# A minibinder interface on a cupin protein

The target was a mannose-6-phosphate isomerase-like protein of the cupin superfamily, from Pseudomonadota. Its binding site combined a short helix and loop near the N-terminus, a largely hydrophobic strand surface, and the C-terminal tail.

Target sequence: MADRLTPNDWSLREDEFSGRFEGAQIGAEVTVLFVSIDEVGGGPPLHTHPYDEIFIIRSGRGRYTVGDEVIEAGRGDVLRVPAEVPHKFENLGPGPLESVDIHQSPRFIQTDLE

Starting binder, 86 residues: MKVEVNKEKGSVYVDLEVPNVKLALGRIATINVLVKVKYKIDEDGEIVLDRVHSPQFPFWSDEVIDAIEERVAEKADEIIEAIKEA

The predicted pose of the binder on its target:
């Protein structure tokens, strides 16, 4: 039997591509963030997860700091950050940065370093 | 605390002040956050709040989310009363 989530389940507002769901809600092993960052320079602070994270970039351009590496990425790129590696990212503009971020865990776990 | 109820969707938007949130580098702050809390009505007609699902940002750490969820739990009676009165 399939499980179904709707935008009302994972977003603050149904017409925004911004929110998350934890896999545990539907018996899944991954957690997904729906990211839309409008502000140039916007993004999360430096942080880690005890699991791997994959970014699937849907549109825009971002600067991803992963450990000691700095990667500029755009639409169609896929990035992987290994468990426990500090990372952050920011919207380079001019338009929004949108991505689907897959966390290899049924729960969202994040330790902020900044 | 401001509350906005959407009975058609079974959700309530709560504008919360969350004190004593532990942030990185040992910082402690009060944050203001808009949270969508979903609810259901059980077989007995009682309002049951789901866990906090939809904070304003998807990037909140689990420590911050735990603090927000604790605050929602502290305000649960007020939230339920607002749903009944809407």
């Amino acid at each position: 039997m399939a499980d179904r989530l709707t935008p009302n389940d994972w977003s603050l507002r149904e017409d925004e591509f911004s929110g998350r769901f934890e896999g545990a809600q539907i018996g899944a092993e991954v957690t997904v963030l729906f990211v839309s960052i409008d502000e140039v320079g916007g993004g999360p602070p430096l942080h880690t997860h005890p699991y791997d994270e994959i970014f699937i970039i849907r549109s825009g351009r971002g600067r991803y700091t992963v450990g000691d590496e700095v990667i500029e990425a755009g639409r169609g790129d896929v990035l992987r950050v290994p468990a426990e590696v500090p990372h952050k990212f920011e919207n380079l503009g001019p338009g929004p940065l949108e991505s689907v971020d897959i966390h290899q865990s049924p729960r969202f776990i994040q330790t902020d370093l900044e | 605390m401001k509350v906005e109820v959407n009975k058609e969707k079974g959700s309530v938007y709560v504008d919360l002040e969350v004190p004593n949130v532990k942030l990185a580098l040992g910082r402690i702050a009060t944050i203001n956050v808009l949270v969508k809390v979903k609810y259901k009505i059980d077989e007995d007609g009682e309002i049951v709040l789901d866990r906090v699902h939809s904070p304003q940002f998807p990037f909140w750490s689990d420590e911050v989310i735990d603090a927000i969820e604790e605050r929602v739990a502290e305000k649960a009676d007020e939230i339920i009363e607002a749903i009944k009165e809407a």

All structures and changes in binding described here were computed, not measured. Each variant was built on the best design so far, called the working design, and compared with it.

## The target's N-terminal segment and the binder's long loop

The first variant changed binder Leu34 to Ile, Lys36 to Tyr and Ser54 to Leu. Leu34 and Lys36 had rested against target Leu12, Lys36 had hydrogen-bonded to target Asn8, and both Lys36 and Ser54 had bonded to the backbone of target Ser11. Predicted binding was sharply reduced, and the binder could not be placed reliably. Bulky replacements for two hydrogen-bond donors probably fitted poorly, although the three effects could not be separated.

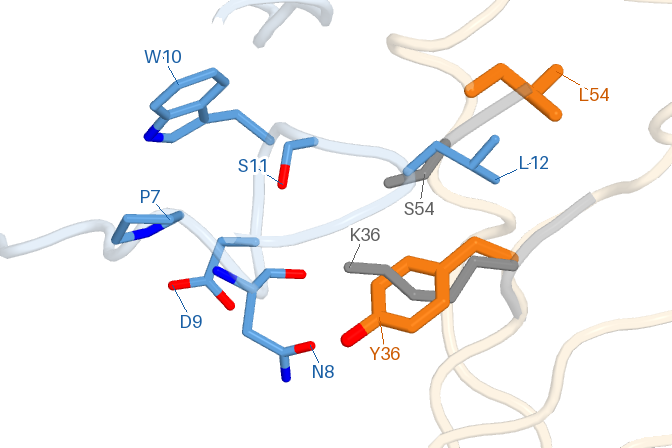
Lys36 to Tyr and Ser54 to Leu, overlaid on the earlier pose, with old side chains in gray, new ones in orange and target Pro7 through Leu12 in blue. Throughout, dashed lines are the polar contacts of just the one model drawn; the text follows the consensus of the predictions, so the two can differ.

Binder Tyr13, which lay against target Leu12 and Arg13 and hydrogen-bonded to the Leu12 backbone, was changed to Ile. Predicted binding was essentially unchanged, so the working design kept Tyr. Ile preserved the packing without the hydrogen bond, while binder Glu4 gained a salt bridge to target Arg13, which may have offset the loss.

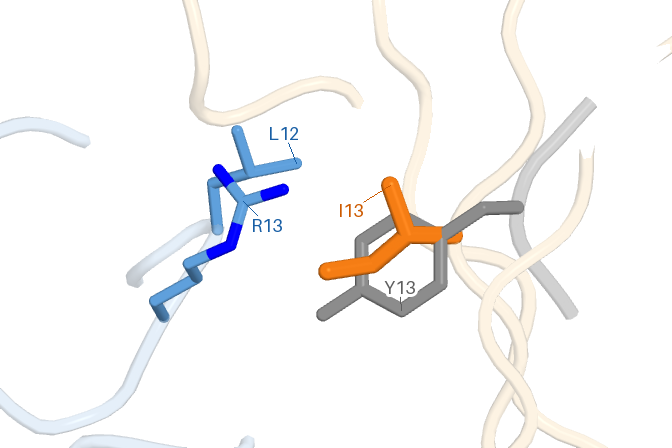
Tyr13 to Ile beside target Leu12 and Arg13.

Binder Tyr13 to Phe kept the ring at the same spot and removed only the hydroxyl. This variant came out behind in the prediction, with no dependable binding pose. The missing hydrogen bond could not be the whole reason, since Ile lacked it too. Perhaps a ring suited this position only when a hydroxyl anchored it.

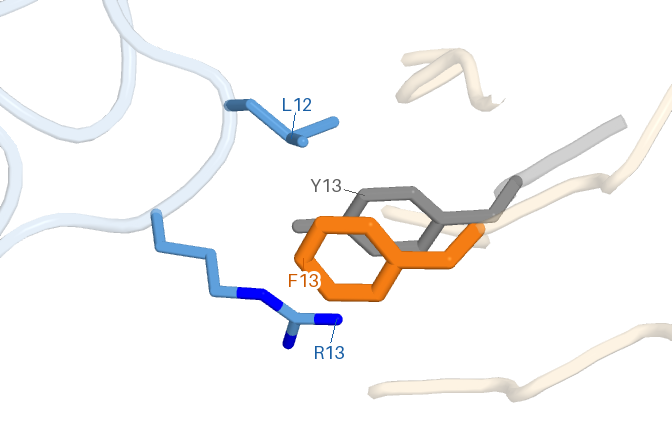
Tyr13 to Phe beside target Leu12 and Arg13.

The next variant combined binder Tyr13 to Ile with Phe59 to His and Trp60 to Tyr in the long loop. Phe59 had contacted target Val35, Ile37, Pro44 and Phe89, and the Trp60 backbone had bonded to target Arg20. Predicted binding improved, and all three mutations entered the working design.

His59 kept that packing, apart from Ile37, along with a backbone hydrogen bond to target Gln110. Tyr60 only grazed the target, and the salt bridge from binder Glu4 appeared again. Because Ile13 alone had been neutral, the smaller, more polar loop rings plausibly supplied the gain, but neither could be credited individually.

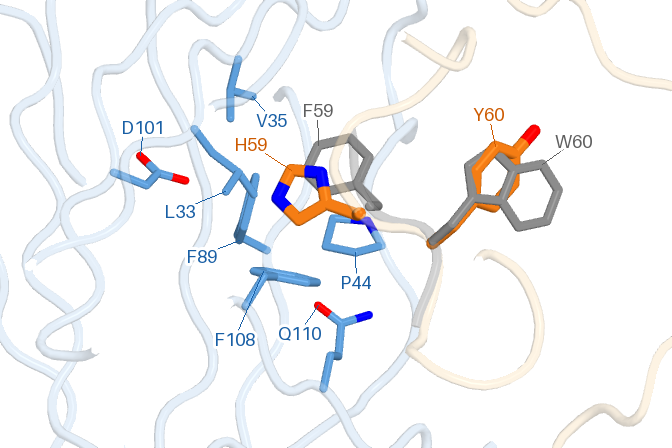
Phe59 to His and Trp60 to Tyr among target Leu33, Val35, Pro44, Phe89, Phe108 and Gln110.

Binder Lys38 to Glu reversed the charge of a residue that touched target Asn8 and formed a salt bridge with target Asp9. The variant fell far behind in the prediction, and its position on the target was uncertain. An attraction to Asp9 had most likely become a repulsion.

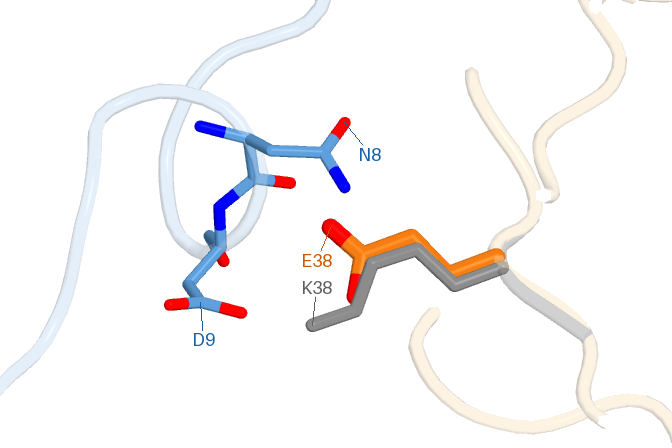
Lys38 to Glu, overlaid on the earlier pose, near target Asn8 and Asp9.

## The loop and helix beside the target's strands and tail

Binder Gln56, in only faint contact with target Leu12 and Ser18, was changed to Asp. This came out ahead in the prediction and was carried forward. Asp56 itself merely brushed Leu12, but neighbouring binder Phe57 now reached target Pro44, while binder Pro58 stopped packing against target Arg20. The benefit may therefore have come from a change in loop shape.

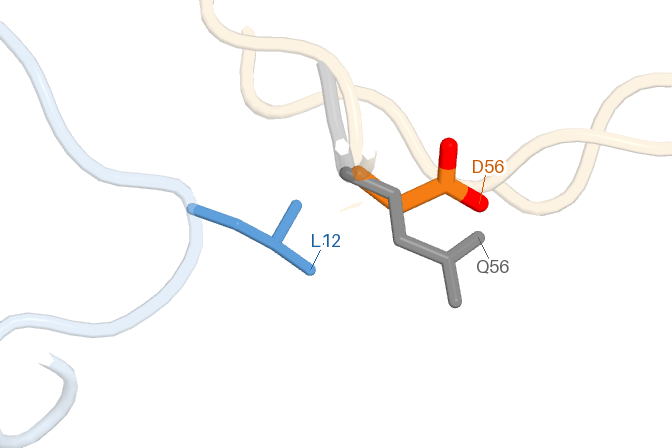
Gln56 to Asp near target Leu12.

Binder Phe57 to Leu replaced the ring lying against target Pro44. Predicted binding was reduced. Leu found no lasting contact, and binder His59 lost touch with target Phe89. Aromatic rings often stack well on proline, and this one may also have steadied the rest of the loop.

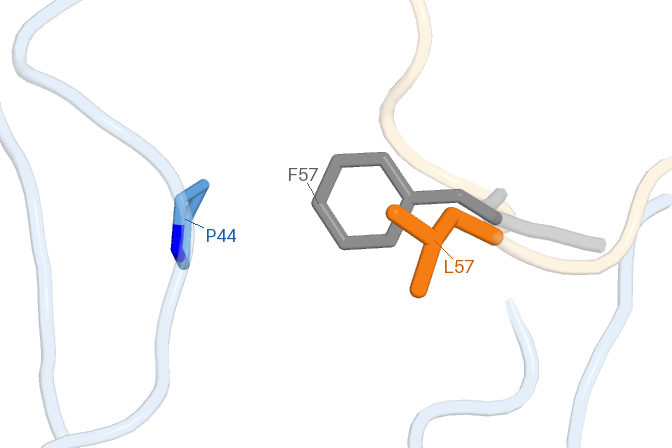
Phe57 to Leu near target Pro44.

In the binder's helix, Asp62 was changed to Thr. Asp had leaned on target Ile109 and Gln110 and hydrogen-bonded to the Gln110 backbone. Predicted binding improved greatly, and Thr62 joined the working design.

Thr kept the hydrogen bonds but gave up the packing. Binder Ile65 moved from target Arg20 to Phe108, and binder Leu25 met target Glu114. A neutral hydroxyl is generally easier to bury against a backbone than a carboxylate, which may have let the helix settle more favorably beside the acidic tail.

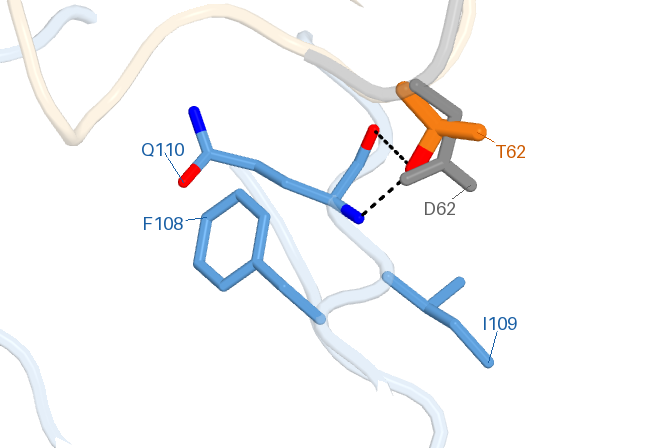
Asp62 to Thr beside target Phe108, Ile109 and Gln110.

Binder Phe57 to Lys, Tyr60 to Phe and Thr62 to Asp were then made together. Phe57 had contacted target Pro44, Tyr60 had skimmed target Phe108 and Gln110, and Thr62 had bonded to the Gln110 backbone. The prediction put this variant far behind. Lys57 had no stable partner, and binder Ile65 swung back from target Phe108 to Arg20. Undoing Thr62 and losing the Phe57 ring could account for the result, leaving the effect of Phe60 unknown.

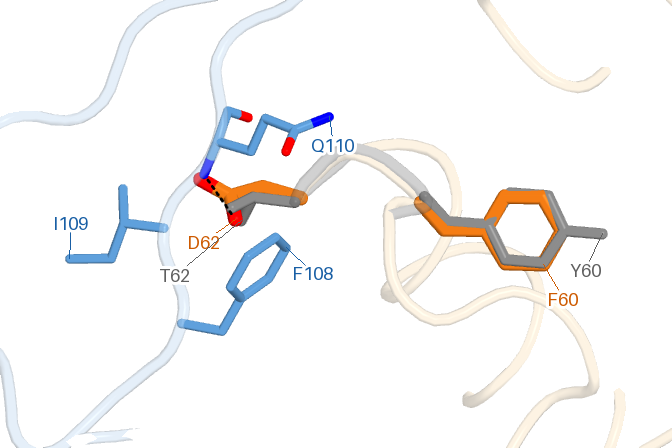
Thr62 to Asp and Tyr60 to Phe near target Phe108, Ile109 and Gln110.

## The binder's strands around target Leu12

Binder Lys36 to Tyr was made on its own, replacing a side chain that lay along target Leu12 and hydrogen-bonded to target Asn8 and Ser11. Predicted binding dropped steeply, and no reliable pose emerged. Lysine's flexible chain and amine can reach several oxygens at once, an arrangement that a rigid phenol probably could not reproduce.

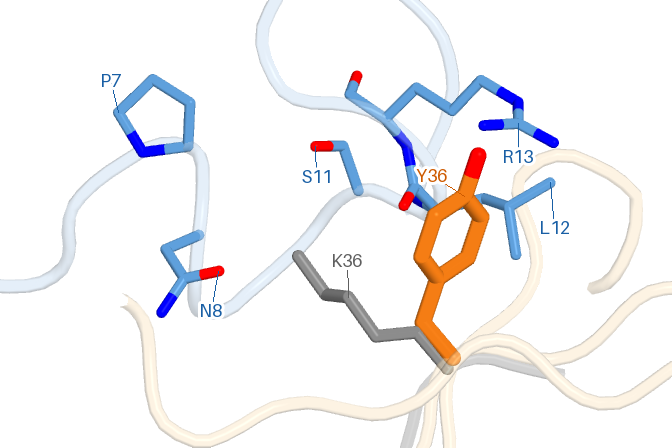
Lys36 to Tyr, overlaid on the earlier pose, near target Asn8, Ser11 and Leu12.

Another variant carried binder Leu16 to Phe, Arg27 to Lys and Leu34 to Val. Leu16 had made no consistent target contact, Arg27 had grazed target Glu114, and Leu34 had rested on target Leu12. It came out behind in the prediction. Val34 still reached Leu12, Phe16 and Lys27 had no regular target partners, and binder Ile65 again traded target Phe108 for Arg20. Altered packing within the binder was a possible cause, but the contacts singled out no one mutation.

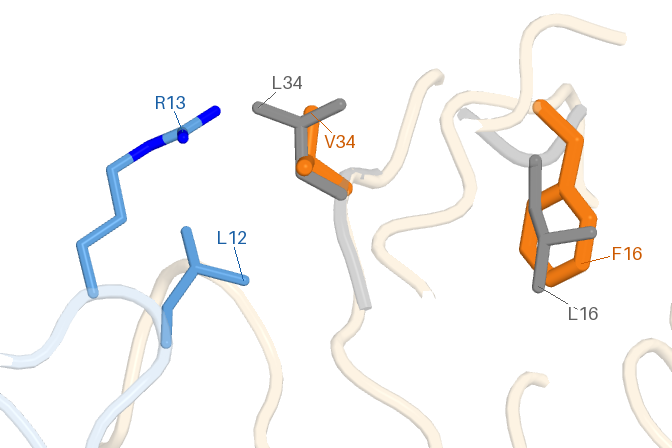
Leu34 to Val and Leu16 to Phe with target Leu12 and Arg13.

## The surface around target Arg20 and Phe108

Binder Ile65 to Glu put a charge where the helix met target Phe108. Predicted binding was greatly reduced, even though Glu kept that contact and added a salt bridge to target Arg20. Binder Val52 and Ser54 lost their packing against target Gln25 and Ser11, respectively. The new ion pair apparently could not repay the cost of replacing a hydrophobic side chain beside an aromatic ring.

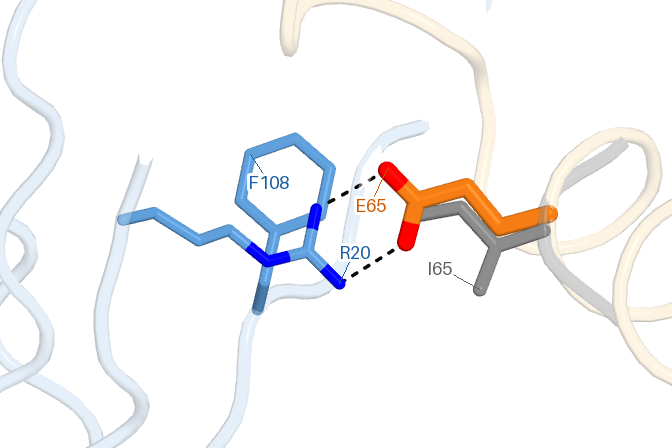
Ile65 to Glu with target Arg20 and Phe108.

Binder Ile13 to Leu, Pro58 to Ile and Ile65 to Arg came as a set. On the target, Ile13 had touched Leu12 and Arg13, Pro58 had covered Gly19 and Leu33, and Ile65 had met Phe108. The combination ended far behind in the prediction.

Leu13 lost target Arg13, as did binder Glu4. Ile58 added a contact with target Val35 but lacked proline's backbone constraint. Arg65 left Phe108 and paired with target Glu22, close to the positive charge of target Arg20. Any of these changes could have contributed.

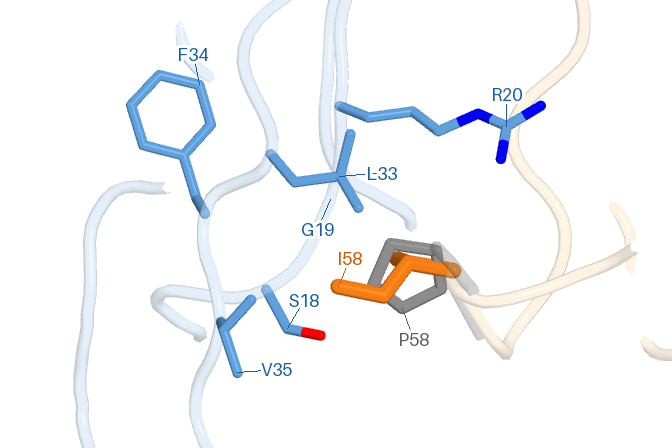
Pro58 to Ile near target Gly19, Arg20, Leu33 and Val35.

## Contacts with the target's two terminal segments

Binder Arg27, in glancing contact with target Glu114, was changed to Lys alone. Predicted binding stayed about the same, and Arg was retained. Lys made no persistent contact, and binder Leu25 also came away from Glu114, suggesting that these light contacts mattered little. The earlier loss involving Lys27 thus more likely arose from binder Phe16 or Val34.

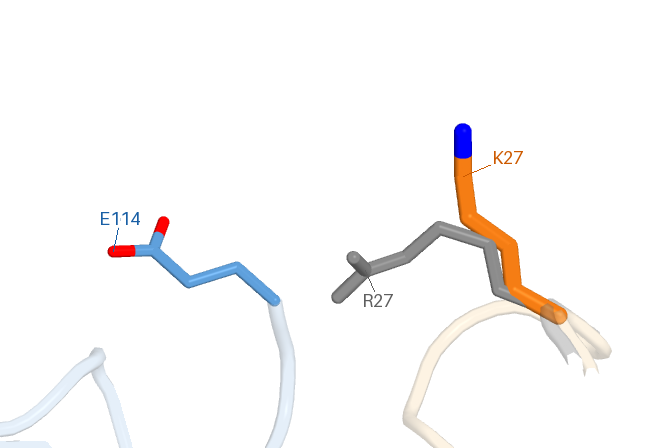
Arg27 to Lys near target Glu114.

One variant joined binder Ser11 to Lys, Ala24 to Gly and Lys38 to Arg. The binder's Ser11 had brushed target Asn8, Ala24 had nestled against target Asp112, Leu113 and Glu114, and Lys38 had paired with target Asp9. Predicted binding was much reduced, with no trustworthy pose to inspect. Crowding near Asn8 and loss of the alanine methyl group were both plausible causes, but neither was isolated.

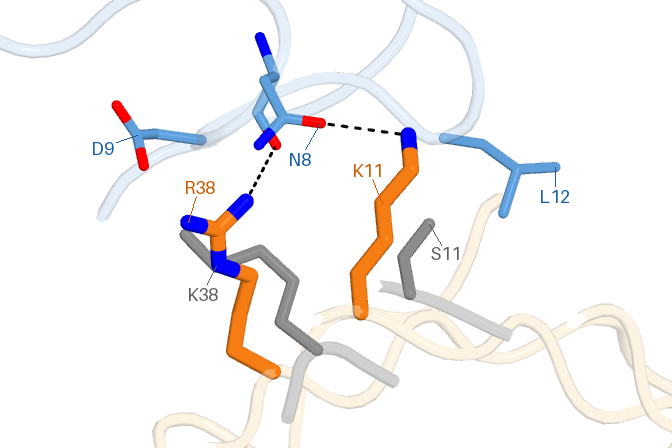
Binder Lys38 to Arg and Ser11 to Lys, overlaid on the earlier pose, near target Asn8, Asp9 and Leu12.

Binder Ser54 to Ile enlarged a small residue sitting against target Ser11. The variant came out far behind in the prediction. The binder shifted, making new contacts with target Leu33 and Ile37, while its Lys38 no longer packed against target Asn8 and its Pro58 left target Gly19. There was probably too little room for a branched side chain, consistent with the earlier variant containing Leu54.

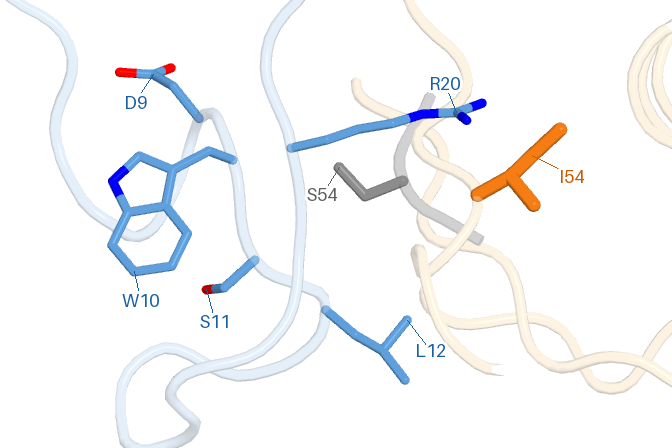
Ser54 to Ile with target Asp9 through Leu12 and Arg20.

Binder Tyr60 to Leu removed a ring that only lightly touched target Phe108 and Gln110. Predicted binding was reduced. Leu made similarly faint contacts, and elsewhere binder Lys38 lost its packing against target Asn8. The local contacts did not explain the decline.

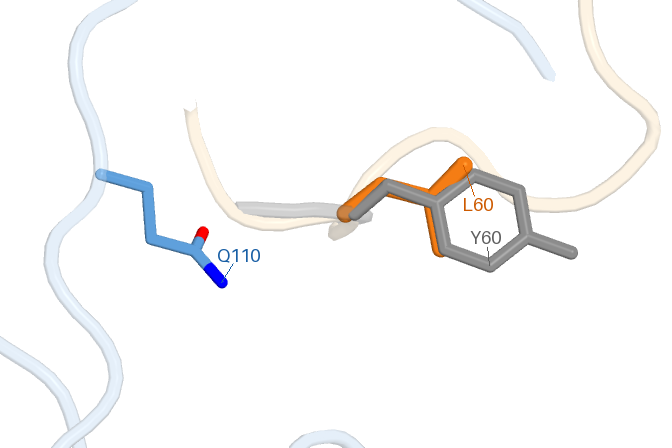
Tyr60 to Leu near target Gln110.

## The whole interface

The best design was the one completed by Asp62 to Thr, which also carried Tyr13 to Ile, Gln56 to Asp, Phe59 to His and Trp60 to Tyr. It came out far ahead of the start in the prediction, with a confidently modelled interface.

Final sequence: MKVEVNKEKGSVIVDLEVPNVKLALGRIATINVLVKVKYKIDEDGEIVLDRVHSPDFPHYSTEVIDAIEERVAEKADEIIEAIKEA

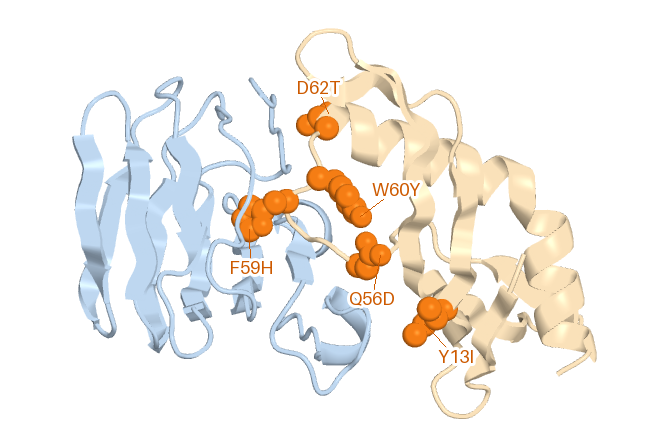
The final complex, with the target in pale blue, the binder in pale orange and side chains that differ from the start as orange spheres.

Along the target's N-terminal segment, the predictions favored lysines at binder positions 36 and 38, one hydrogen-bonding to target Asn8 and Ser11 and the other pairing with target Asp9. Binder Leu34 and either Ile or Tyr at position 13 covered target Leu12.

In the binder's loop, they favored a small Ser54, Asp56 and an aromatic Phe57 against target Pro44, with Pro58 and His59 on the target's strands and Tyr over Leu at position 60. At the target's tail, the preferred design had neutral binder Thr62 on the Gln110 backbone and hydrophobic binder Ile65 against Phe108, and retained binder Ala24.

The binder changes to avoid, according to the predictions, were Phe at 13, Tyr at 36, a negative charge at 38, bulk at 54, loss of the ring at 57 or 60, and a charge at 65, even one that formed a new salt bridge.